The target was an odorant binding protein from calyptrate flies, one of a family of small, soluble carriers of odor molecules. Its site was a broad, largely hydrophobic surface formed by several helices and the C-terminal tail, with polar and charged side chains around the edges.

Target sequence: MLKSLYANSVTNYKGQRKPLASPMANGIHDSSYTRSKRQVPEAIKELQDILTRSKQECVKKLRVSSAMANKALMFEENPTEKEKCLMACILEKSELMDKNTNRLSVPAITSFAGKISDNNALVISVAEAAAVNCNNMIKTDRPCEAASQINKCISGAMKAHKLKLVY

The starting design was a three-helix minibinder of 86 residues: NPADLFMLVGIIIVFLIFIKERAKIFRRMKEELGIDVSEEAEKLKKSLRRTYEWIMRELNEEGSEKAKEMAEQVESLYKSIMEELR

Predicted complex (target, then binder):
């Protein structure tokens, strides 16, 4: 269902055919309602596309190997300096890390949280607190190391909750 | 590319961890203070369901052992949040 939202003309709302050729708000089709229901998957997909494009640009800029580009760098325990800098480039290009402060962009994080939660105020507040907590763990002004410390914040939270995420 | 999906899921897992900590507060308010938090708990459940369903579907379609491990942990975390919000 969720992935089919990109491809489907939303037949699965549907004992009836969805009126795909008719843009009518009139009685038969509420395309405005349908767009609201799909907003969460589209926001997640948008972030995924931004991350993919940012990675592609950073791989070219830093001339990293295909093997490094295909790693899930977020979960690497002992990243090389080049891996740290690749992550920093990705976070900066995607605007998840502010290039001027080398910290997570709290506005970017809360904006994404709002988009995936239908603007739920608690989810937005939680996202803000999470971003601030990770920023407080950063003890450097160097971008590559700041990105590595953001990743350690993520892995530390996961370990504290007995989660194991490795690639 | 599966690494991009895993990065996105990692970000969302951190959100879920912090949401779980807030769900514990809802449970304590209900059980220890007798405060009715059911409306806010239901809003939070609704807010998380679509994101959870999307992530689980994407991880299932990826199908690798890493995706299966992530899906198990996302599901465990989600169910724990739902239990706290009962």
């Amino acid at each position: 269902m969720l992935k089919s939202l990109y491809a489907n003309s939303v037949t699965n709302y549907k004992g009836q055919r969805k009126p795909l050729a008719s843009p009518m708000a009139n009685g038969i089709h509420d395309s405005s309602y349908t767009r609201s229901k799909r907003q969460v998957p589209e926001a997640i997909k948008e972030l995924q596309d931004i991350l993919t494009r940012s990675k592609q640009e950073c791989v070219k800029k830093l001339r990293v190997s295909s093997a490094m580009a295909n790693k899930a760098l977020m979960f690497e325990e002992n990243p090389t300096e080049k891996e740290k800098c690749l992550m920093a480039c990705i976070l900066e290009k995607s605007e998840l890390m502010d290039k001027n402060t080398n910290r997570l962009s709290v506005p970017a994080i809360t904006s994404f949280a709002g988009k995936i939660s239908d603007n739920n105020a608690l989810v937005i507040s939680v996202a803000e607190a999470a971003a601030v907590n990770c920023n407080n763990m950063i003890k450097t002004d160097r971008p590559c190391e700041a990105a590595s410390q953001i990743n350690k914040c993520i892995s530390g939270a996961m370990k504290a909750h007995k989660l194991k995420l490795v690639y | 590319n599966p690494a991009d999906l895993f990065m996105l899921v990692g970000i969302i897992i951190v959100f879920l961890i912090f949401i779980k900590e807030r769900a514990k507060i809802f449970r304590r308010m209900k059980e220890e203070l007798g405060i009715d938090v059911s409306e806010e708990a239901e809003k939070l459940k609704k807010s998380l369901r679509r994101t959870y369903e999307w992530i689980m579907r994407e991880l299932n379609e990826e199908g690798s052992e890493k995706a299966k491990e992530m899906a198990e942990q996302v599901e465990s975390l989600y169910k724990s949040i739902m239990e706290e919000l009962r």

Binder helix 1 laid M7, L8, I11, V14, F15, I17, F18 and I19 against the site, flanked by polar contacts from D4 and E21. Helix 2 met the target around S36 to I44 and I116 to N120, and helix 3 reached its tail. None of these binders was made or assayed, and all structures and outcomes are computed predictions.

Trial 1, S47N+E61D+L77D, gave a far worse predicted binder than the starting design, which remained the incumbent. Binder S47 had hydrogen-bonded to target N120 and the S117 backbone, L77 had grazed target L163, and E61 had no regular partner. The variant could not be placed reliably, so crowding at position 47 and a destabilizing charge at 77 are only possibilities.

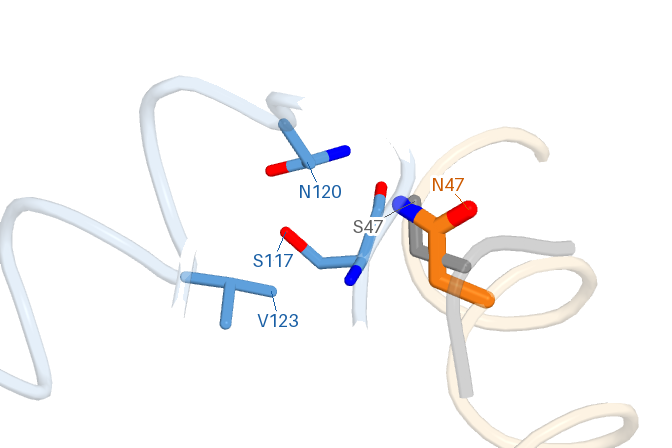
S47N laid onto the earlier pose near target S117, N120 and V123, with the old side chain gray, the new one orange and target residues blue. The close-ups each come from a single predicted structure, whose polar contacts are dashed; the text goes by what most predictions agree on, which may be fewer bonds.

In trial 2, I13M+F18L+Q73W weakened the modelled interaction. Binder L18 kept target V126 but no longer reached A130. W73 added packing against target K162 but gave up glutamine's hydrogen bond to the K164 backbone, while M13 settled against target M158. The added packing apparently did not repay the losses, though no single replacement can be blamed.

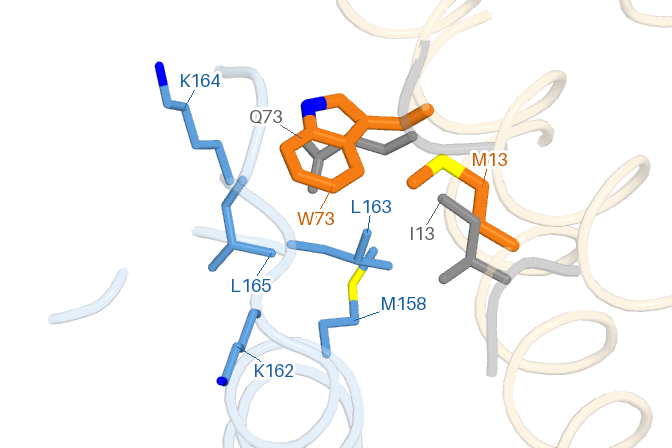
Q73W and I13M with target M158 and K162 to L165.

Predicted binding after K46F, trial 3, was about the same, and the replacement was not kept. Neither lysine nor phenylalanine at this helix 2 position held a lasting contact with the target, so the ring seemed to have little to offer in this setting.

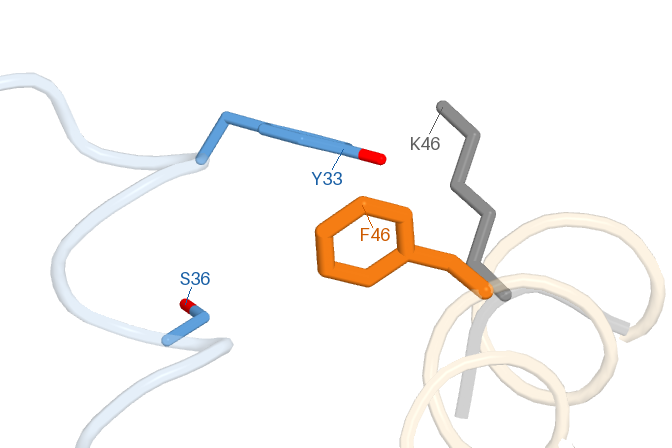
K46F with target Y33 and S36.

With K43R+R50D+E61N, trial 4, the binder was expected to grip about as tightly as the incumbent, which stayed. Binder R50 had hydrogen-bonded to the backbone of target S36 and K37, whereas D50 only rested against V40. Positions 43 and 61 remained marginal to the interface. The arginine's bonds may have been worth little, as is common where water competes for them.

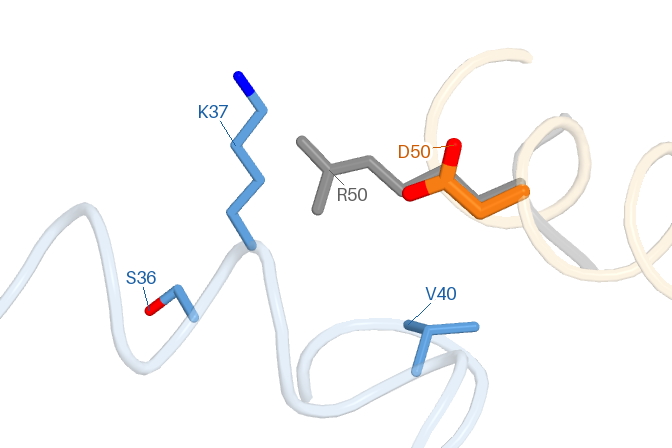
R50D with target S36, K37 and V40.

The short version for trial 5, I17V+F18V+L44Y: far worse predicted binding. Binder I17 had nestled among target A157, M158, H161 and L163, F18 had covered target V126 and A130, and L44 had touched target L122. No dependable pose emerged. Shrinking adjacent hydrophobic side chains plausibly left gaps, although the bulkier tyrosine could also have interfered.

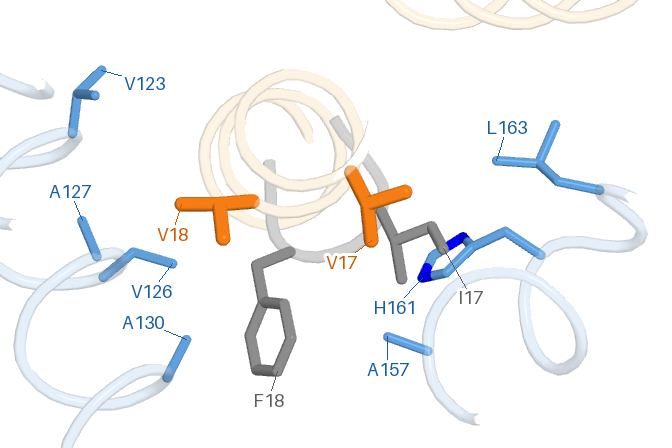
I17V and F18V with target V126, A130, A157, H161 and L163.

Trial 6, R50H, was computed to be about as good a binder as the incumbent and was not carried forward. Histidine exchanged the arginine's hydrogen bonds for one to the backbone of target Y33, and lay along Y33, S36, K37 and V40. Touching more of this target helix brought no evident advantage.

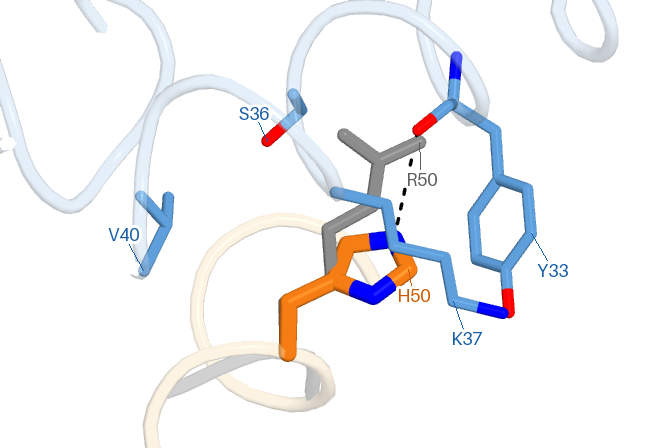
R50H with target Y33, S36, K37 and V40.

The thing to know about trial 7, F15V+F26I+I55E, is that it weakened the predicted interaction. Binder F15 had filled a hydrophobic pocket lined by target I109, F112, A113, I116 and A127, and valine lost all of those contacts. I26 also drew back from target L122, while E55 found no partner. The emptied pocket is the likeliest cause, but it was not tested separately.

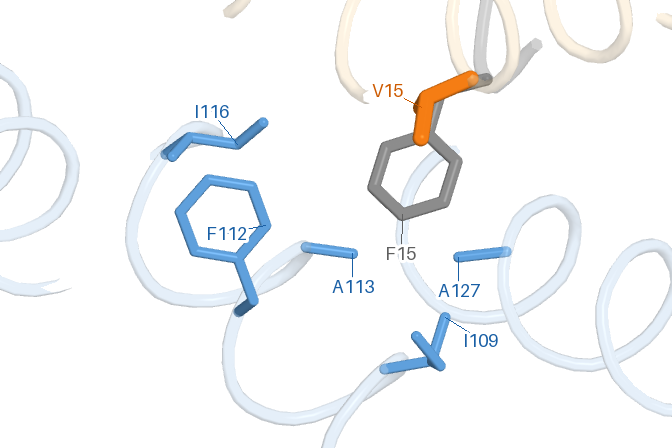
F15V with target I109, F112, A113, I116 and A127.

Modelled binding after I17Y+K66L+M70V, trial 8, was much weaker. Binder Y17 retained only target H161 from the cluster that isoleucine had occupied. On helix 3, L66 still lay against the target's tail but lacked lysine's hydrogen bond to the Y167 backbone, and the shorter V70 lost target F75. Together with trial 5, this suggests a size preference at position 17, although other replacements clouded both results.

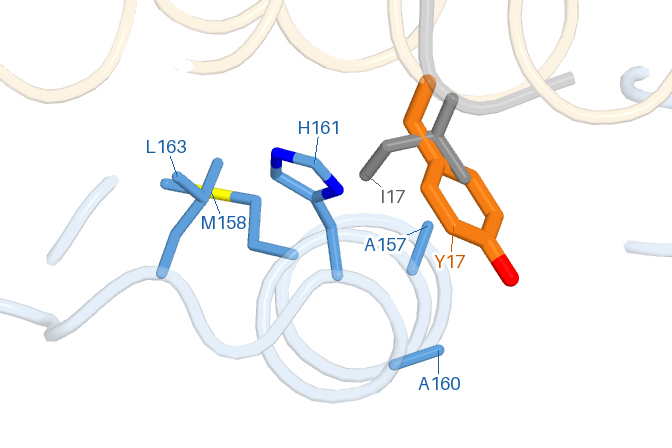
I17Y with target A157, M158, A160, H161 and L163.

Once R50M was made in trial 9, the predicted grip was about as tight as before, and the incumbent stood. Methionine gave up the hydrogen bonds to the target backbone and leaned on target V40 and P41. Nonpolar contact appeared to be an adequate substitute for the arginine's polar ones.

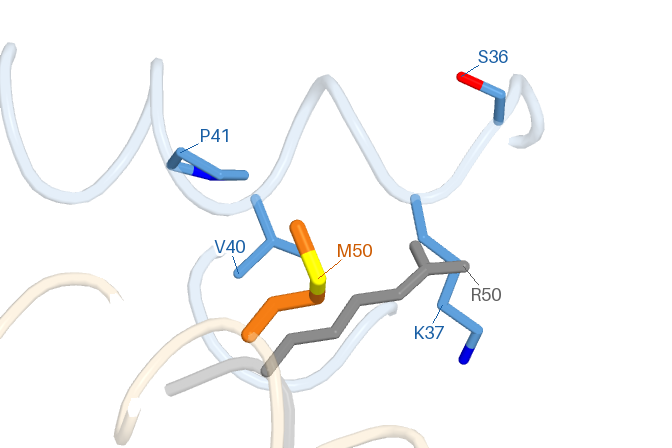
R50M with target S36, K37, V40 and P41.

For trial 10, I55Y, the prediction in brief was worse binding. Binder I55 had made no consistent target contact, and tyrosine reached target I44. Meanwhile binder R50 traded its backbone hydrogen bonds for a salt bridge to target D118, and D4 lost packing against target T52. The large ring may have disturbed how the helices sat on the site.

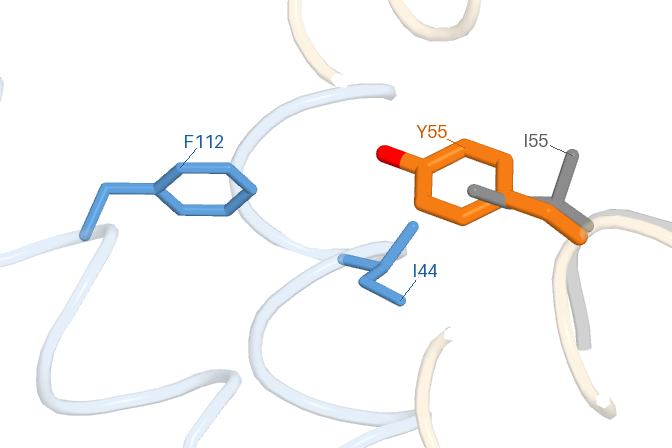
I55Y with target I44 and F112.

Trial 11, V14P+K46F+R50L, gave a better predicted binder and became the incumbent. Binder F46 now lay against target Y33 and S36, and L50 against S36 and V40, forming a nonpolar patch along one target helix. P14 kept valine's contact with target I154, despite proline's tendency to bend helices. Since K46F alone had changed little, the ring probably needed leucine beside it or an adjustment caused by proline. The credit belongs to the combination.

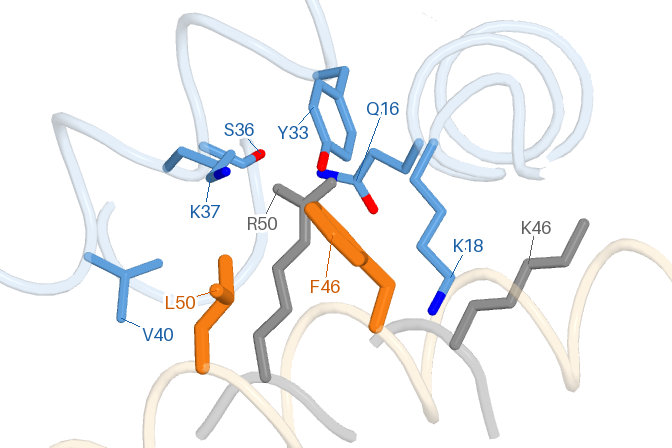
R50L and K46F with target Y33, S36, K37 and V40.

In trial 12, E39S+E42L+E58D greatly weakened the computed interaction, leaving no trustworthy pose. Binder E39 and E42 had lacked stable target contacts, and E58 had only brushed target Q48. The contacts do not explain this result, though losing negative charge on helix 2 might have mattered.

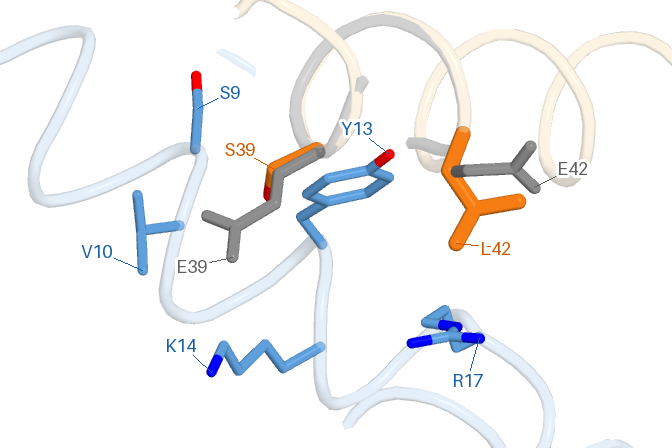
E39S and E42L laid onto the earlier pose near target S9, V10, Y13, K14 and R17.

Predicted binding after E39F+E42M+T51N, trial 13, was far weaker. Binder N51 kept threonine's contact with target I44 and added a hydrogen bond to the I116 backbone, while F39 and M42 stayed clear of the target. Binder F15 lost target A113, but that hardly accounts for so large a drop. The same glutamates had been removed in trial 12, hinting at a role in long-range electrostatics or helix stability.

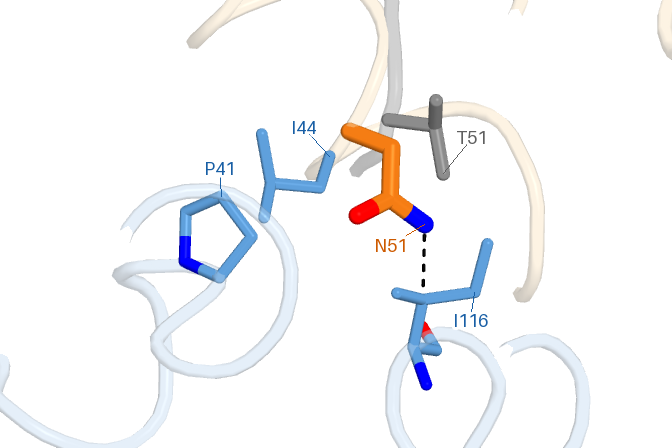
T51N with target P41, I44 and I116, the old binder laid onto the new pose.

With I13M alone, trial 14, the binder was expected to hold on about as tightly as the incumbent, which was retained. Binder I13 had rested against target M158, whereas methionine only skimmed M158 and L163. This position seemed tolerant, making I13M an unlikely cause of the decline in trial 2.

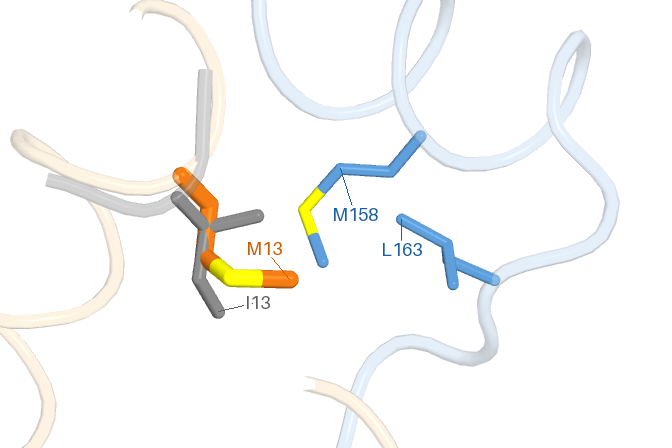
I13M with target M158 and L163.

The short version for trial 15, D4L: much worse predicted binding. Near the start of helix 1, binder D4 had formed a salt bridge with target K55 and a hydrogen bond with T52. Leucine touched target L51, T52 and K55 but could make neither bond. The pose shifted, and binder I11 lost target L51 and M74, suggesting that the aspartate had held this end of the helix in register.

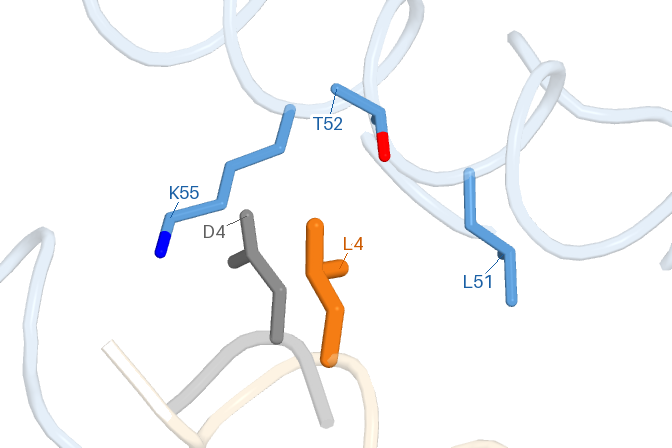
D4L with target L51, T52 and K55.

Trial 16, L8A+F15Y+E40R, was modelled as a far worse binder than the incumbent. The small A8 no longer reached target L51, and Y15 kept target I116 but exchanged A113 and A127 for V123. Position 40 lost a faint contact with target Y13. A hydroxyl is costly to bury among nonpolar side chains, so tyrosine may have suited the pocket poorly, though the lost leucine could matter as much.

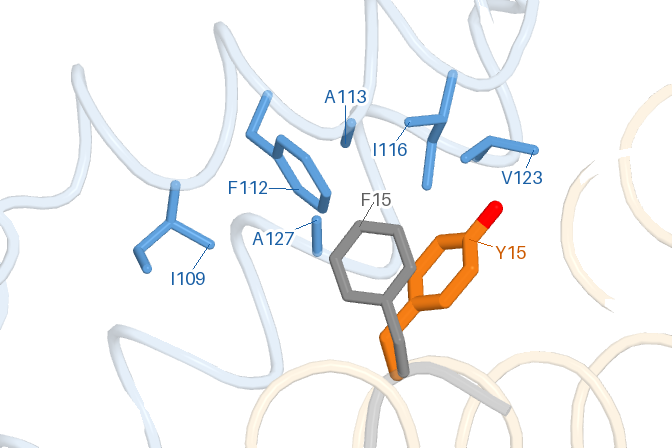
F15Y with target I109, F112, A113, I116, V123 and A127.

The thing to know about trial 17, T51I, is that it weakened the predicted interaction. Binder T51 had sat against target I44, and isoleucine met target I116 instead. Both side chains are branched near the backbone, so the extra bulk or the missing hydroxyl was presumably responsible, despite the hydrophobic neighbors.

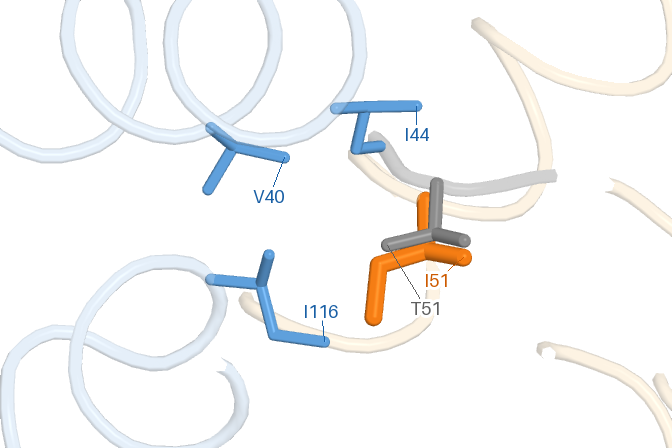
T51I with target V40, I44 and I116.

Predicted binding after L48T, trial 18, was stronger, and the variant became the incumbent. Binder L48 had made no persistent target contact, and threonine only grazed target I116. The gains appeared elsewhere: binder N1 hydrogen-bonded to target N70, I12 met target I44, and R22 bonded to the backbone of target L122. A smaller residue on helix 2 may have let helix 1 settle more closely onto the site.

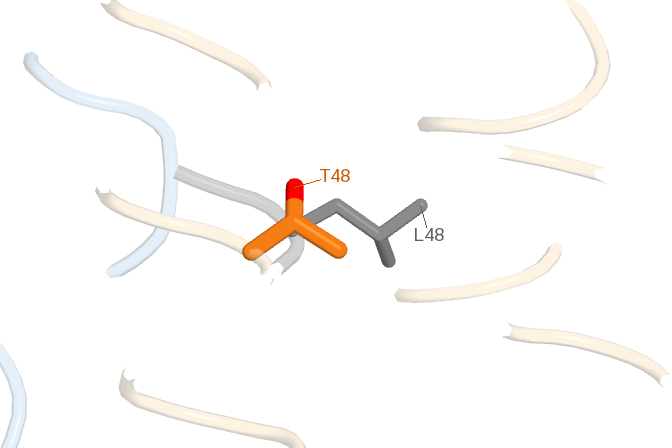
L48T, with no target residue close enough to be drawn.

That design, V14P+K46F+L48T+R50L relative to the start, was the best overall, with a confidently modelled interface and far better predicted binding than the starting design.

Final sequence: NPADLFMLVGIIIPFLIFIKERAKIFRRMKEELGIDVSEEAEKLKFSTRLTYEWIMRELNEEGSEKAKEMAEQVESLYKSIMEELR

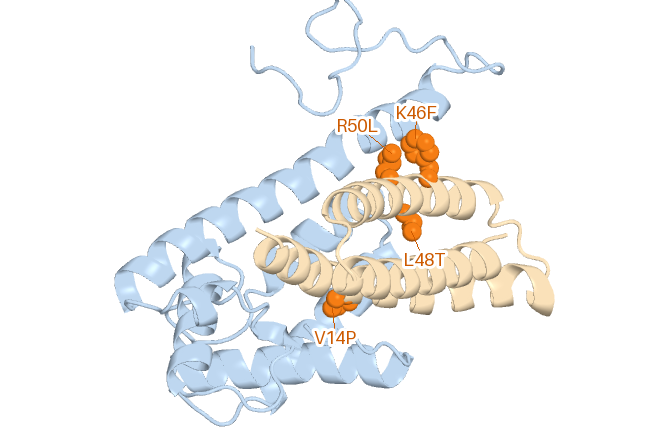
The whole final complex, with the target pale blue, the binder pale orange and side chains that differ from the start as orange spheres.

The predictions favored a hydrophobic helix 1 secured by polar contacts at either end. The clearest single requirement was binder D4, whose carboxylate paired with target K55. Grouped replacements supported phenylalanine at binder 15 for the pocket around target F112 and I116, phenylalanine at 18 over target V126 and A130, isoleucine at 17 beside target H161 and L163, and leucine at 8 against target L47 and L51.

On helix 2, the predictions favored an aromatic residue at 46 with leucine at 50, facing target Y33 to V40, a pairing seen only alongside binder P14. They also favored the small, polar threonine at both 48 and 51. Binder position 50 otherwise accepted varied chemistry, and 13 accepted methionine. The replacements to avoid were leucine at 4, isoleucine at 51 and tyrosine at 55. With less certainty, the same went for resizing the main hydrophobic side chains of helix 1, adding a hydroxyl to F15, or removing binder E39 and E42 together.